Mutations in a minibinder against otoconin-22

The target was the phospholipase A2 homolog otoconin-22 from Xenopus laevis: TPAQFDEMIKVTTIIYGLANFSDYGCHCGLNNQGMPVDDIDWCCHSQDCCYNKAEMSGCNPVTQTYRFYVEEQKKVECMKASNRCEKMICECDEKAANCFRKELEDYNIYFRNFSSLGACRGPRPFC

The starting minibinder was: MTLKEGLLYAFFLVAAHAYLRAAGAPKLSEETKKRLFEEFLRRYGLDPDEEFEKVKNDPDHFDRFSEAVARLVGEYVRREEQ

In silico complex, binder last:
Amino acid sequence: TPAQFDEMIKVTTIIYGLANFSDYGCHCGLNNQGMPVDDIDWCCHSQDCCYNKAEMSGCNPVTQTYRFYVEEQKKVECMKASNRCEKMICECDEKAANCFRKELEDYNIYFRNFSSLGACRGPRPFC
Amino acid sequence: MTLKEGLLYAFFLVAAHAYLRAAGAPKLSEETKKRLFEEFLRRYGLDPDEEFEKVKNDPDHFDRFSEAVARLVGEYVRREEQ
């Protein structure tokens, strides 16, 4: 769920949480239109694609909880014993959190609420 | 930096990122991004608040703005390859 994803982001990025990405660029949060604006936004587009695959398999990323381990301070490990949906959702979130950590230097405050400017244009990339 | 200048900078960065990604070019440092934005404003004699309004309100201008950004960023990338 978003609650686990928030904790995962905090562990992997230290100073960020879900609030920093809940309305960012053109693909983070509820946004899903146009070309991604930066590499963080590409992380979000990839997560949207990952969630779509999980949903097509009968999973619900909004409601289904999972557990994860933190190793060596920064490495997240999804629990092996999780059921299929919990594993899929956890892996979607793990990839996104690692992607955010990798691209953290690109975070730009002016991309907060960017979609409200009507500037999310161009072809939305396929998964 | 005013709010409108910051938002124009965001539009500049969108166009720059699109070019760099398509070209397979390395990421730019934050210092380089700001320097290129300042060079862009100087080259075209732009008032950033006025330009923001034009880019926001006119899709055709947005496209021309984006093309001009790509040209400037492309020139930079070529210089760095030498």

Nothing was measured; all structures and outcomes here were computational predictions.

The first mutant had isoleucine in place of His17, on the binder's first helix. Of the two, the starting design was predicted to be by far the better binder, and it remained the baseline. His17 had rested against the target's Val37 and Asp38 and hydrogen-bonded to Asp39. Isoleucine kept Asp38 and reached Phe111 but let go of Val37 and Asp39, suggesting that a short, branched side chain covered this patch poorly.

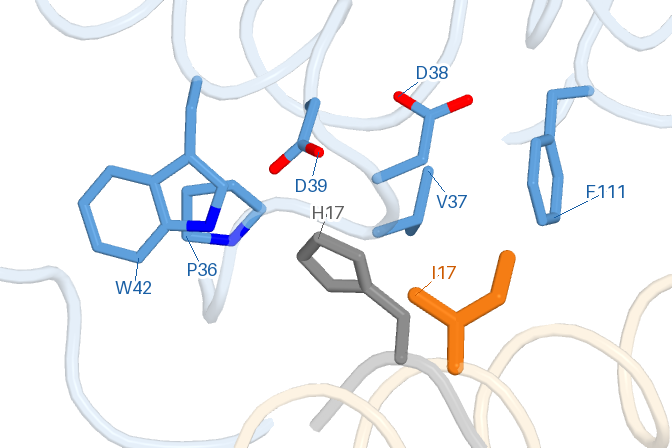
Isoleucine (orange) in place of His17 (gray), with target residues including Val37, Asp38, Asp39 and Phe111 in blue. Throughout, dashed lines are the polar contacts of just the one model drawn; the discussion ignores those that don't recur across predictions.

In silico, tyrosine in place of Phe11 lowered affinity. The phenylalanine had lain against the target's Phe114, Leu117 and Ala119. Tyrosine gave up Leu117 and hydrogen-bonded to the target's Arg121, and an exposed polar bond probably could not repay the lost hydrophobic packing.

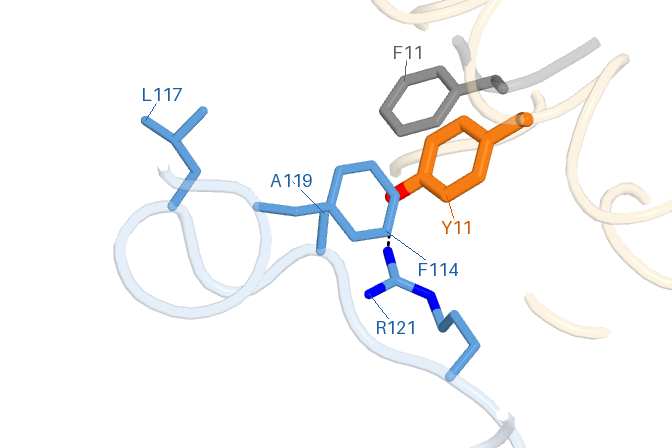
Tyrosine in place of Phe11, with target Phe114, Leu117, Ala119 and Arg121.

In terms of predicted binding, alanine in place of Val14 was an improvement, and this mutant became the baseline. Alanine still touched the target's Val37 and Phe111 but no longer Phe114, while the binder's Phe62 gained contact with the target's Ala119. The smaller side chain may have let the helix settle more comfortably.

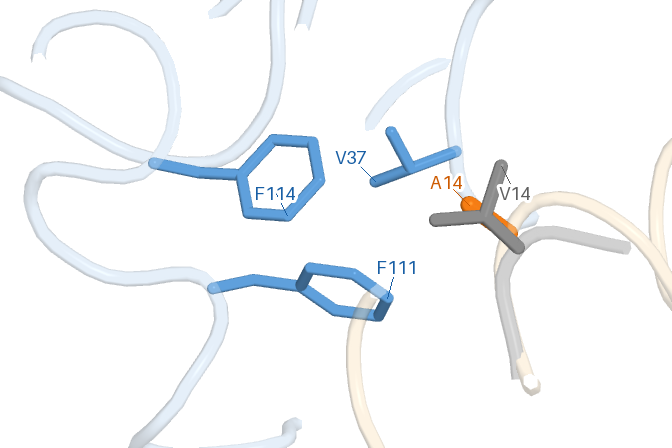
Alanine in place of Val14, with target Val37, Phe111 and Phe114.

With histidine in place of Lys27 and aspartate in place of Pro59, the binder was expected to bind much more loosely. Lys27, in a loop, had formed salt bridges with the target's Asp39, Glu103 and Asp106; histidine managed only a hydrogen bond to Asp39. Asp59 paired with the target's Arg121, but apparently could not offset the loss of positive charge at that acidic cluster.

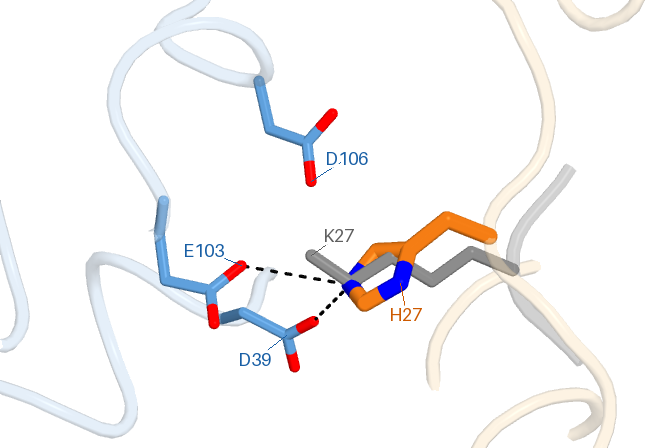
Histidine in place of Lys27, with target Asp39, Glu103 and Asp106.

The next mutant carried phenylalanine in place of His17, glutamate in place of Lys34, leucine in place of Phe62 and asparagine in place of Ser66. Neither it nor the baseline was the better predicted binder, so the baseline stayed. Phe17 traded the hydrogen bond for packing across the target's Val37, Asp38, Asp39 and Trp42, whereas Leu62 largely withdrew from Ala119 and Arg121. Binder positions 34 and 66 made no lasting contact. A gain and a loss may have cancelled.

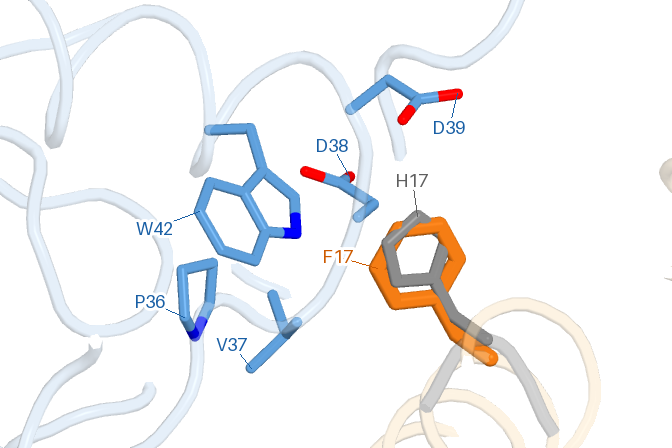
Phenylalanine in place of His17, with target Val37, Asp38, Asp39 and Trp42.

Methionine in place of Ala10, aspartate in place of Glu30, glutamate in place of Lys33 and arginine in place of Pro59 together lowered computed affinity sharply. The mutant could not be placed reliably on the target, leaving only the old contacts as clues. Methionine may have crowded the target's Tyr110, Phe111 and Phe114, while Glu33 and Arg59 would have brought like charges toward its Asp106 and Arg121, respectively.

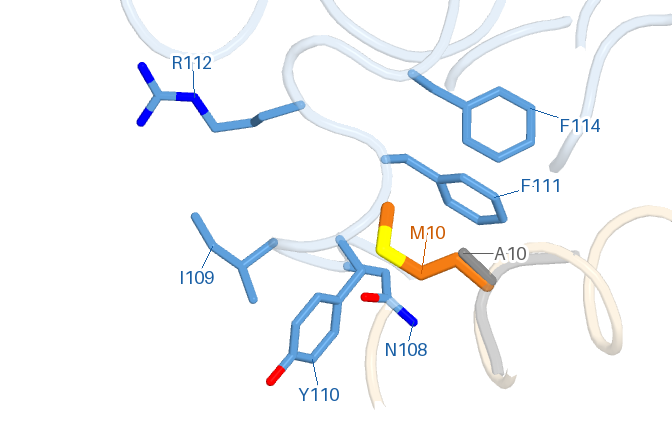
Methionine in place of Ala10, laid onto the earlier design's pose, with target Tyr110, Phe111 and Phe114.

For modelled binding, the combination of lysine in place of Leu7, glutamine in place of Glu30, leucine in place of Lys34 and arginine in place of Phe62 was a step forward, and all were kept. Glu30, on the second helix, had sat near the target's like-charged Asp106; neutral glutamine instead hydrogen-bonded to the backbone of Glu105, and the binder's Lys33 gained a salt bridge to Asp106. Lys7 lay against the target's Leu117, Arg62 bonded to the backbone of its Gly118, and Leu34 stayed off the interface. Relief of repulsion was a plausible contributor, though no mutation was tested alone.

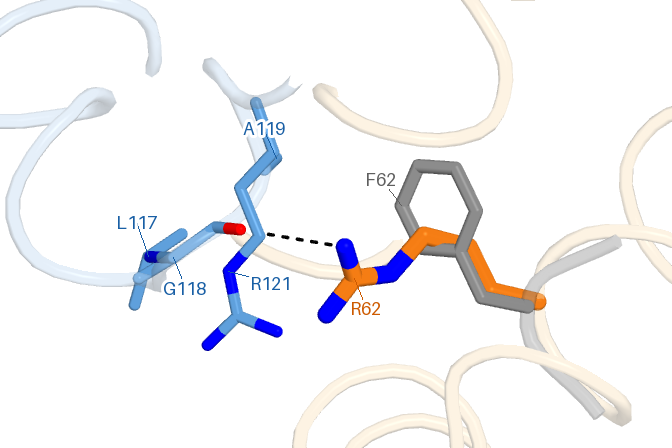
Arginine in place of Phe62, with target Leu117, Gly118, Ala119 and Arg121.

With lysine in place of Ala10, the binder was predicted to bind far more loosely, and no dependable binding mode emerged. Alanine had tucked its methyl group among the target's Tyr110, Phe111 and Phe114. Those rings probably left no room for a long side chain, which would also fit the methionine-containing mutant.

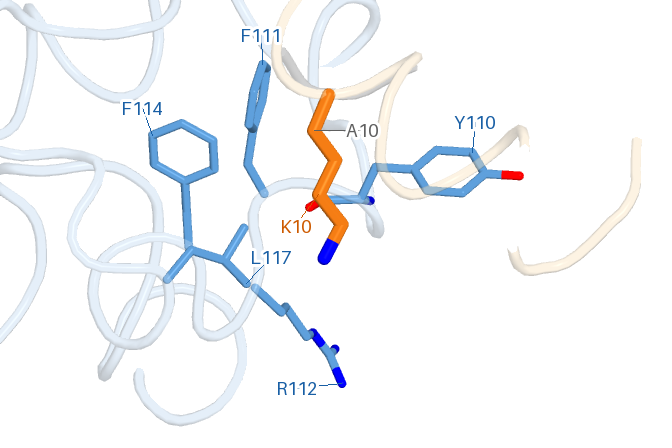
Lysine in place of Ala10, with target Tyr110, Phe111 and Phe114.

Between the baseline and a mutant with methionine in place of Lys27, the better predicted binder was the baseline. Methionine lost the salt bridges and only grazed the target's Asp39 and Asp106. Since it approaches lysine in length, the missing charge was the likely cause.

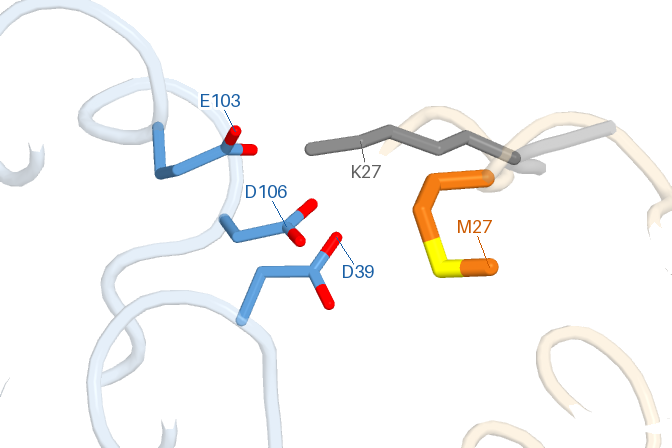
Methionine in place of Lys27, with target Asp39, Glu103 and Asp106.

In silico, leucine in place of Phe11 together with phenylalanine in place of His17 raised affinity, giving a new baseline. Leu11 held the target's Phe114 and Leu117 while releasing Ala119, and Phe17 again spread across the target's Val37, Asp38, Asp39 and Trp42. The binder's Tyr9 also reached target Tyr110, and its Gln30 the backbone of target Tyr107, although its Lys33 lost the salt bridge. Better hydrophobic fit seemed likely, but the credit could not be divided.

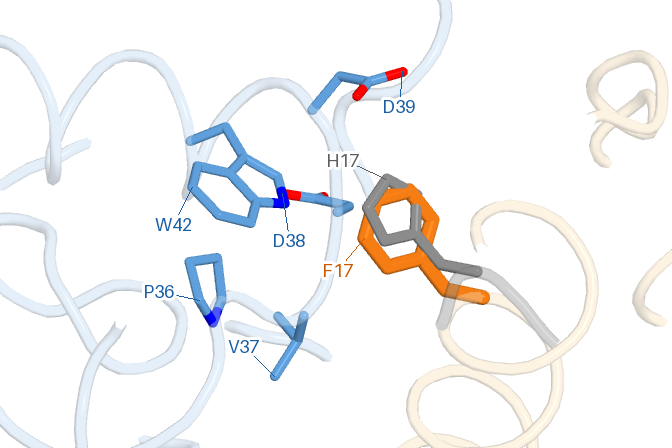
Phenylalanine in place of His17, beside target Pro36 through Asp39 and Trp42.

In terms of predicted binding, tyrosine in place of Gln30 was a large step backward. Glutamine had hydrogen-bonded to the target's Asn108 and to the backbone of Glu105, Asp106 and Tyr107. Tyrosine found no stable contact, presumably because a rigid ring could not mimic a flexible amide that both donates and accepts hydrogen bonds.

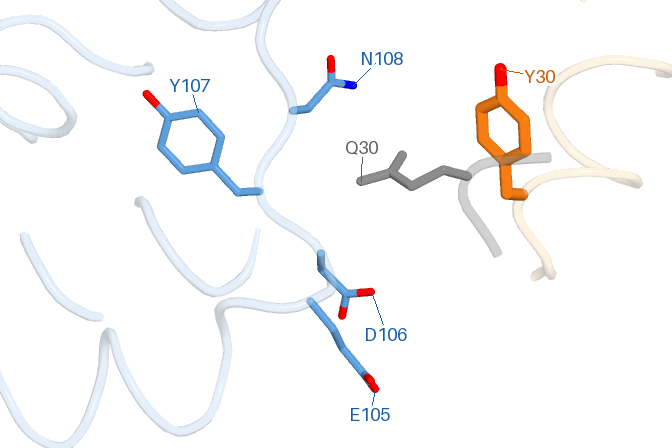
Tyrosine in place of Gln30, with target Glu105 through Asn108.

With tyrosine in place of Lys27, the binder was expected to bind more loosely. Tyrosine leaned on the target's Asp106 and hydrogen-bonded to it, but left Asp39 and Glu103 unengaged. Again, a neutral group appeared to be a poor substitute for the charge.

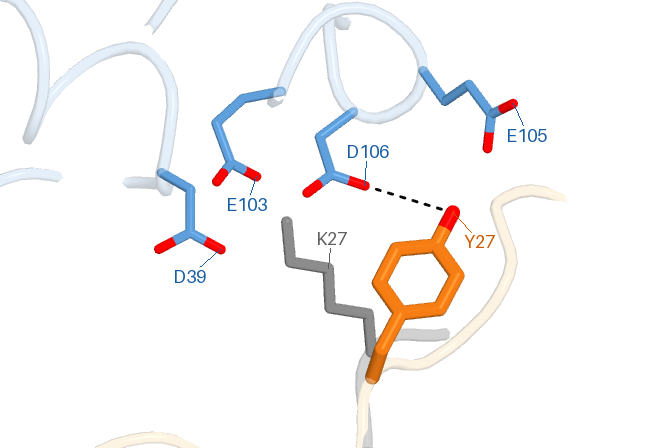
Tyrosine in place of Lys27, with target Asp39, Glu103 and Asp106.

Between the baseline and a mutant with tryptophan in place of Phe52, on the third helix, the prediction favored neither, and phenylalanine stayed. Both rings touched the target's Leu117, and the larger one found no new partner.

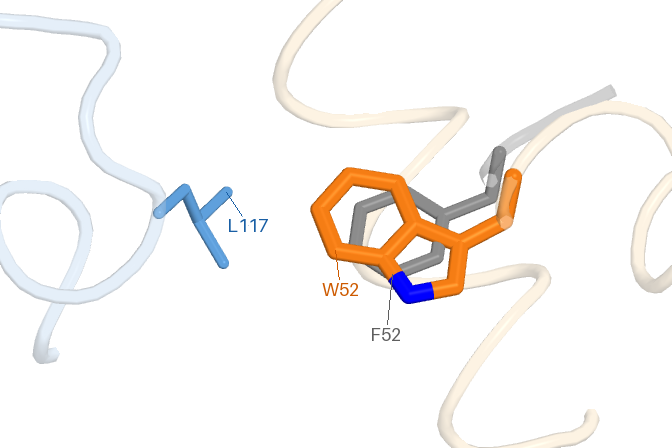
Tryptophan in place of Phe52, with target Leu117.

Phenylalanine in place of Gly6, tryptophan in place of Phe17, valine in place of Arg21 and leucine in place of Arg62 together lowered computed affinity greatly. Phe6 reached the target's Ile109 and Tyr110, Trp17 added its Pro36, and Leu62 met its Ala119. Val21, however, lost arginine's salt bridge to target Asp39 and its packing against Trp42. That loss was a natural suspect, although the bulkier rings could also have strained the fit.

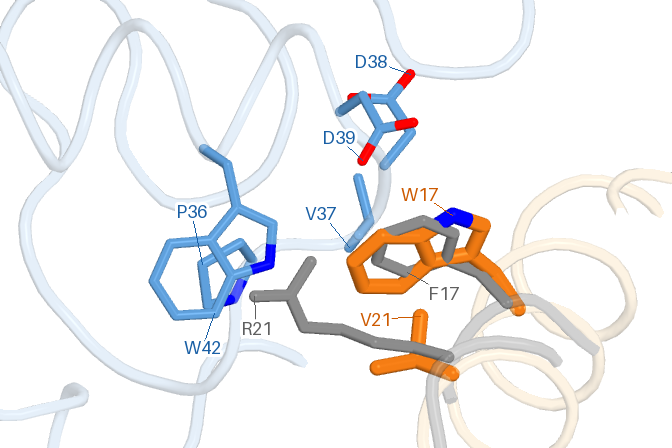
Tryptophan in place of Phe17 and valine in place of Arg21, with target Pro36 through Asp39 and Trp42.

For modelled binding, histidine in place of Arg62, on the fourth helix, was neither a gain nor a loss, and was not kept. In this baseline the arginine sat near the target's like-charged Arg121. Histidine avoided that but only brushed the target's Ala119, so the position seemed to contribute little.

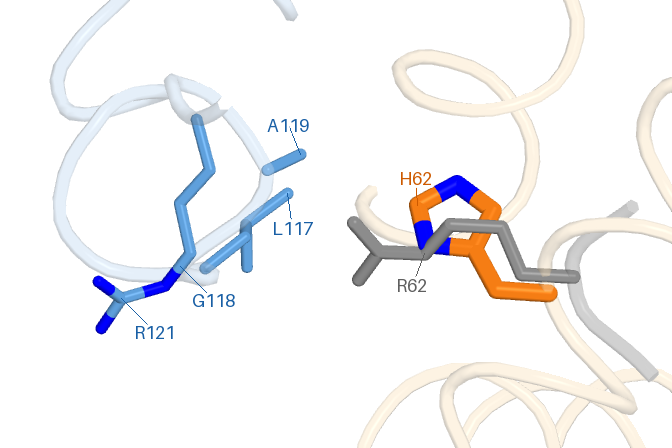
Histidine in place of Arg62, with target Ala119 and Arg121.

With isoleucine in place of Leu11 and tryptophan in place of Gln30, the binder was predicted to bind much more loosely. Ile11 kept the target's Phe114 but exchanged Leu117 for Ala119, and Trp30 abandoned glutamine's hydrogen bonds to lie against the target's Phe111. Both changes echoed earlier losses at these positions, so either could have contributed.

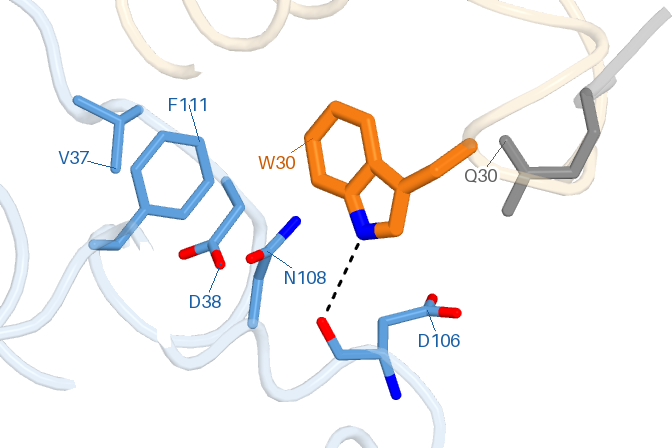
Tryptophan in place of Gln30, with the old binder laid onto the new pose, near target Asp106, Asn108 and Phe111.

The best design carried Lys7, Leu11, Ala14, Phe17, Gln30, Leu34 and Arg62, had a confidently modelled interface, and was predicted to bind far better than the starting design: MTLKEGKLYALFLAAAFAYLRAAGAPKLSQETKLRLFEEFLRRYGLDPDEEFEKVKNDPDHRDRFSEAVARLVGEYVRREEQ

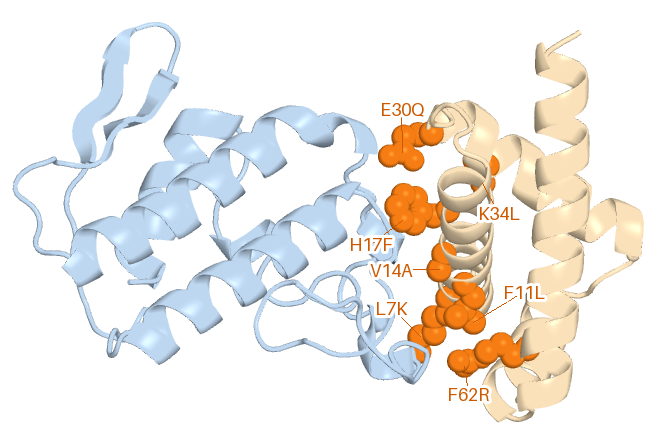
The final complex, with the target pale blue, the binder pale orange and the mutated side chains as orange spheres.

Overall, the predictions favored a binder whose first helix fitted closely against the target's hydrophobic surface. That meant small side chains at positions 10 and 14, facing the target's Val37, Tyr110, Phe111 and Phe114. It also meant the pairing of leucine at 11, reaching target Leu117, with phenylalanine at 17, spanning target Val37 through Asp39 and Trp42. On the polar side, they favored lysine at 27 against the target's Asp39, Glu103 and Asp106, probably arginine at 21 against Asp39, and glutamine at 30 for hydrogen bonds along Glu105 through Asn108. The changes to avoid were long side chains at 10, tyrosine at 11, isoleucine at 17, loss of the charge at 27, and aromatic rings or, less certainly, a negative charge at 30.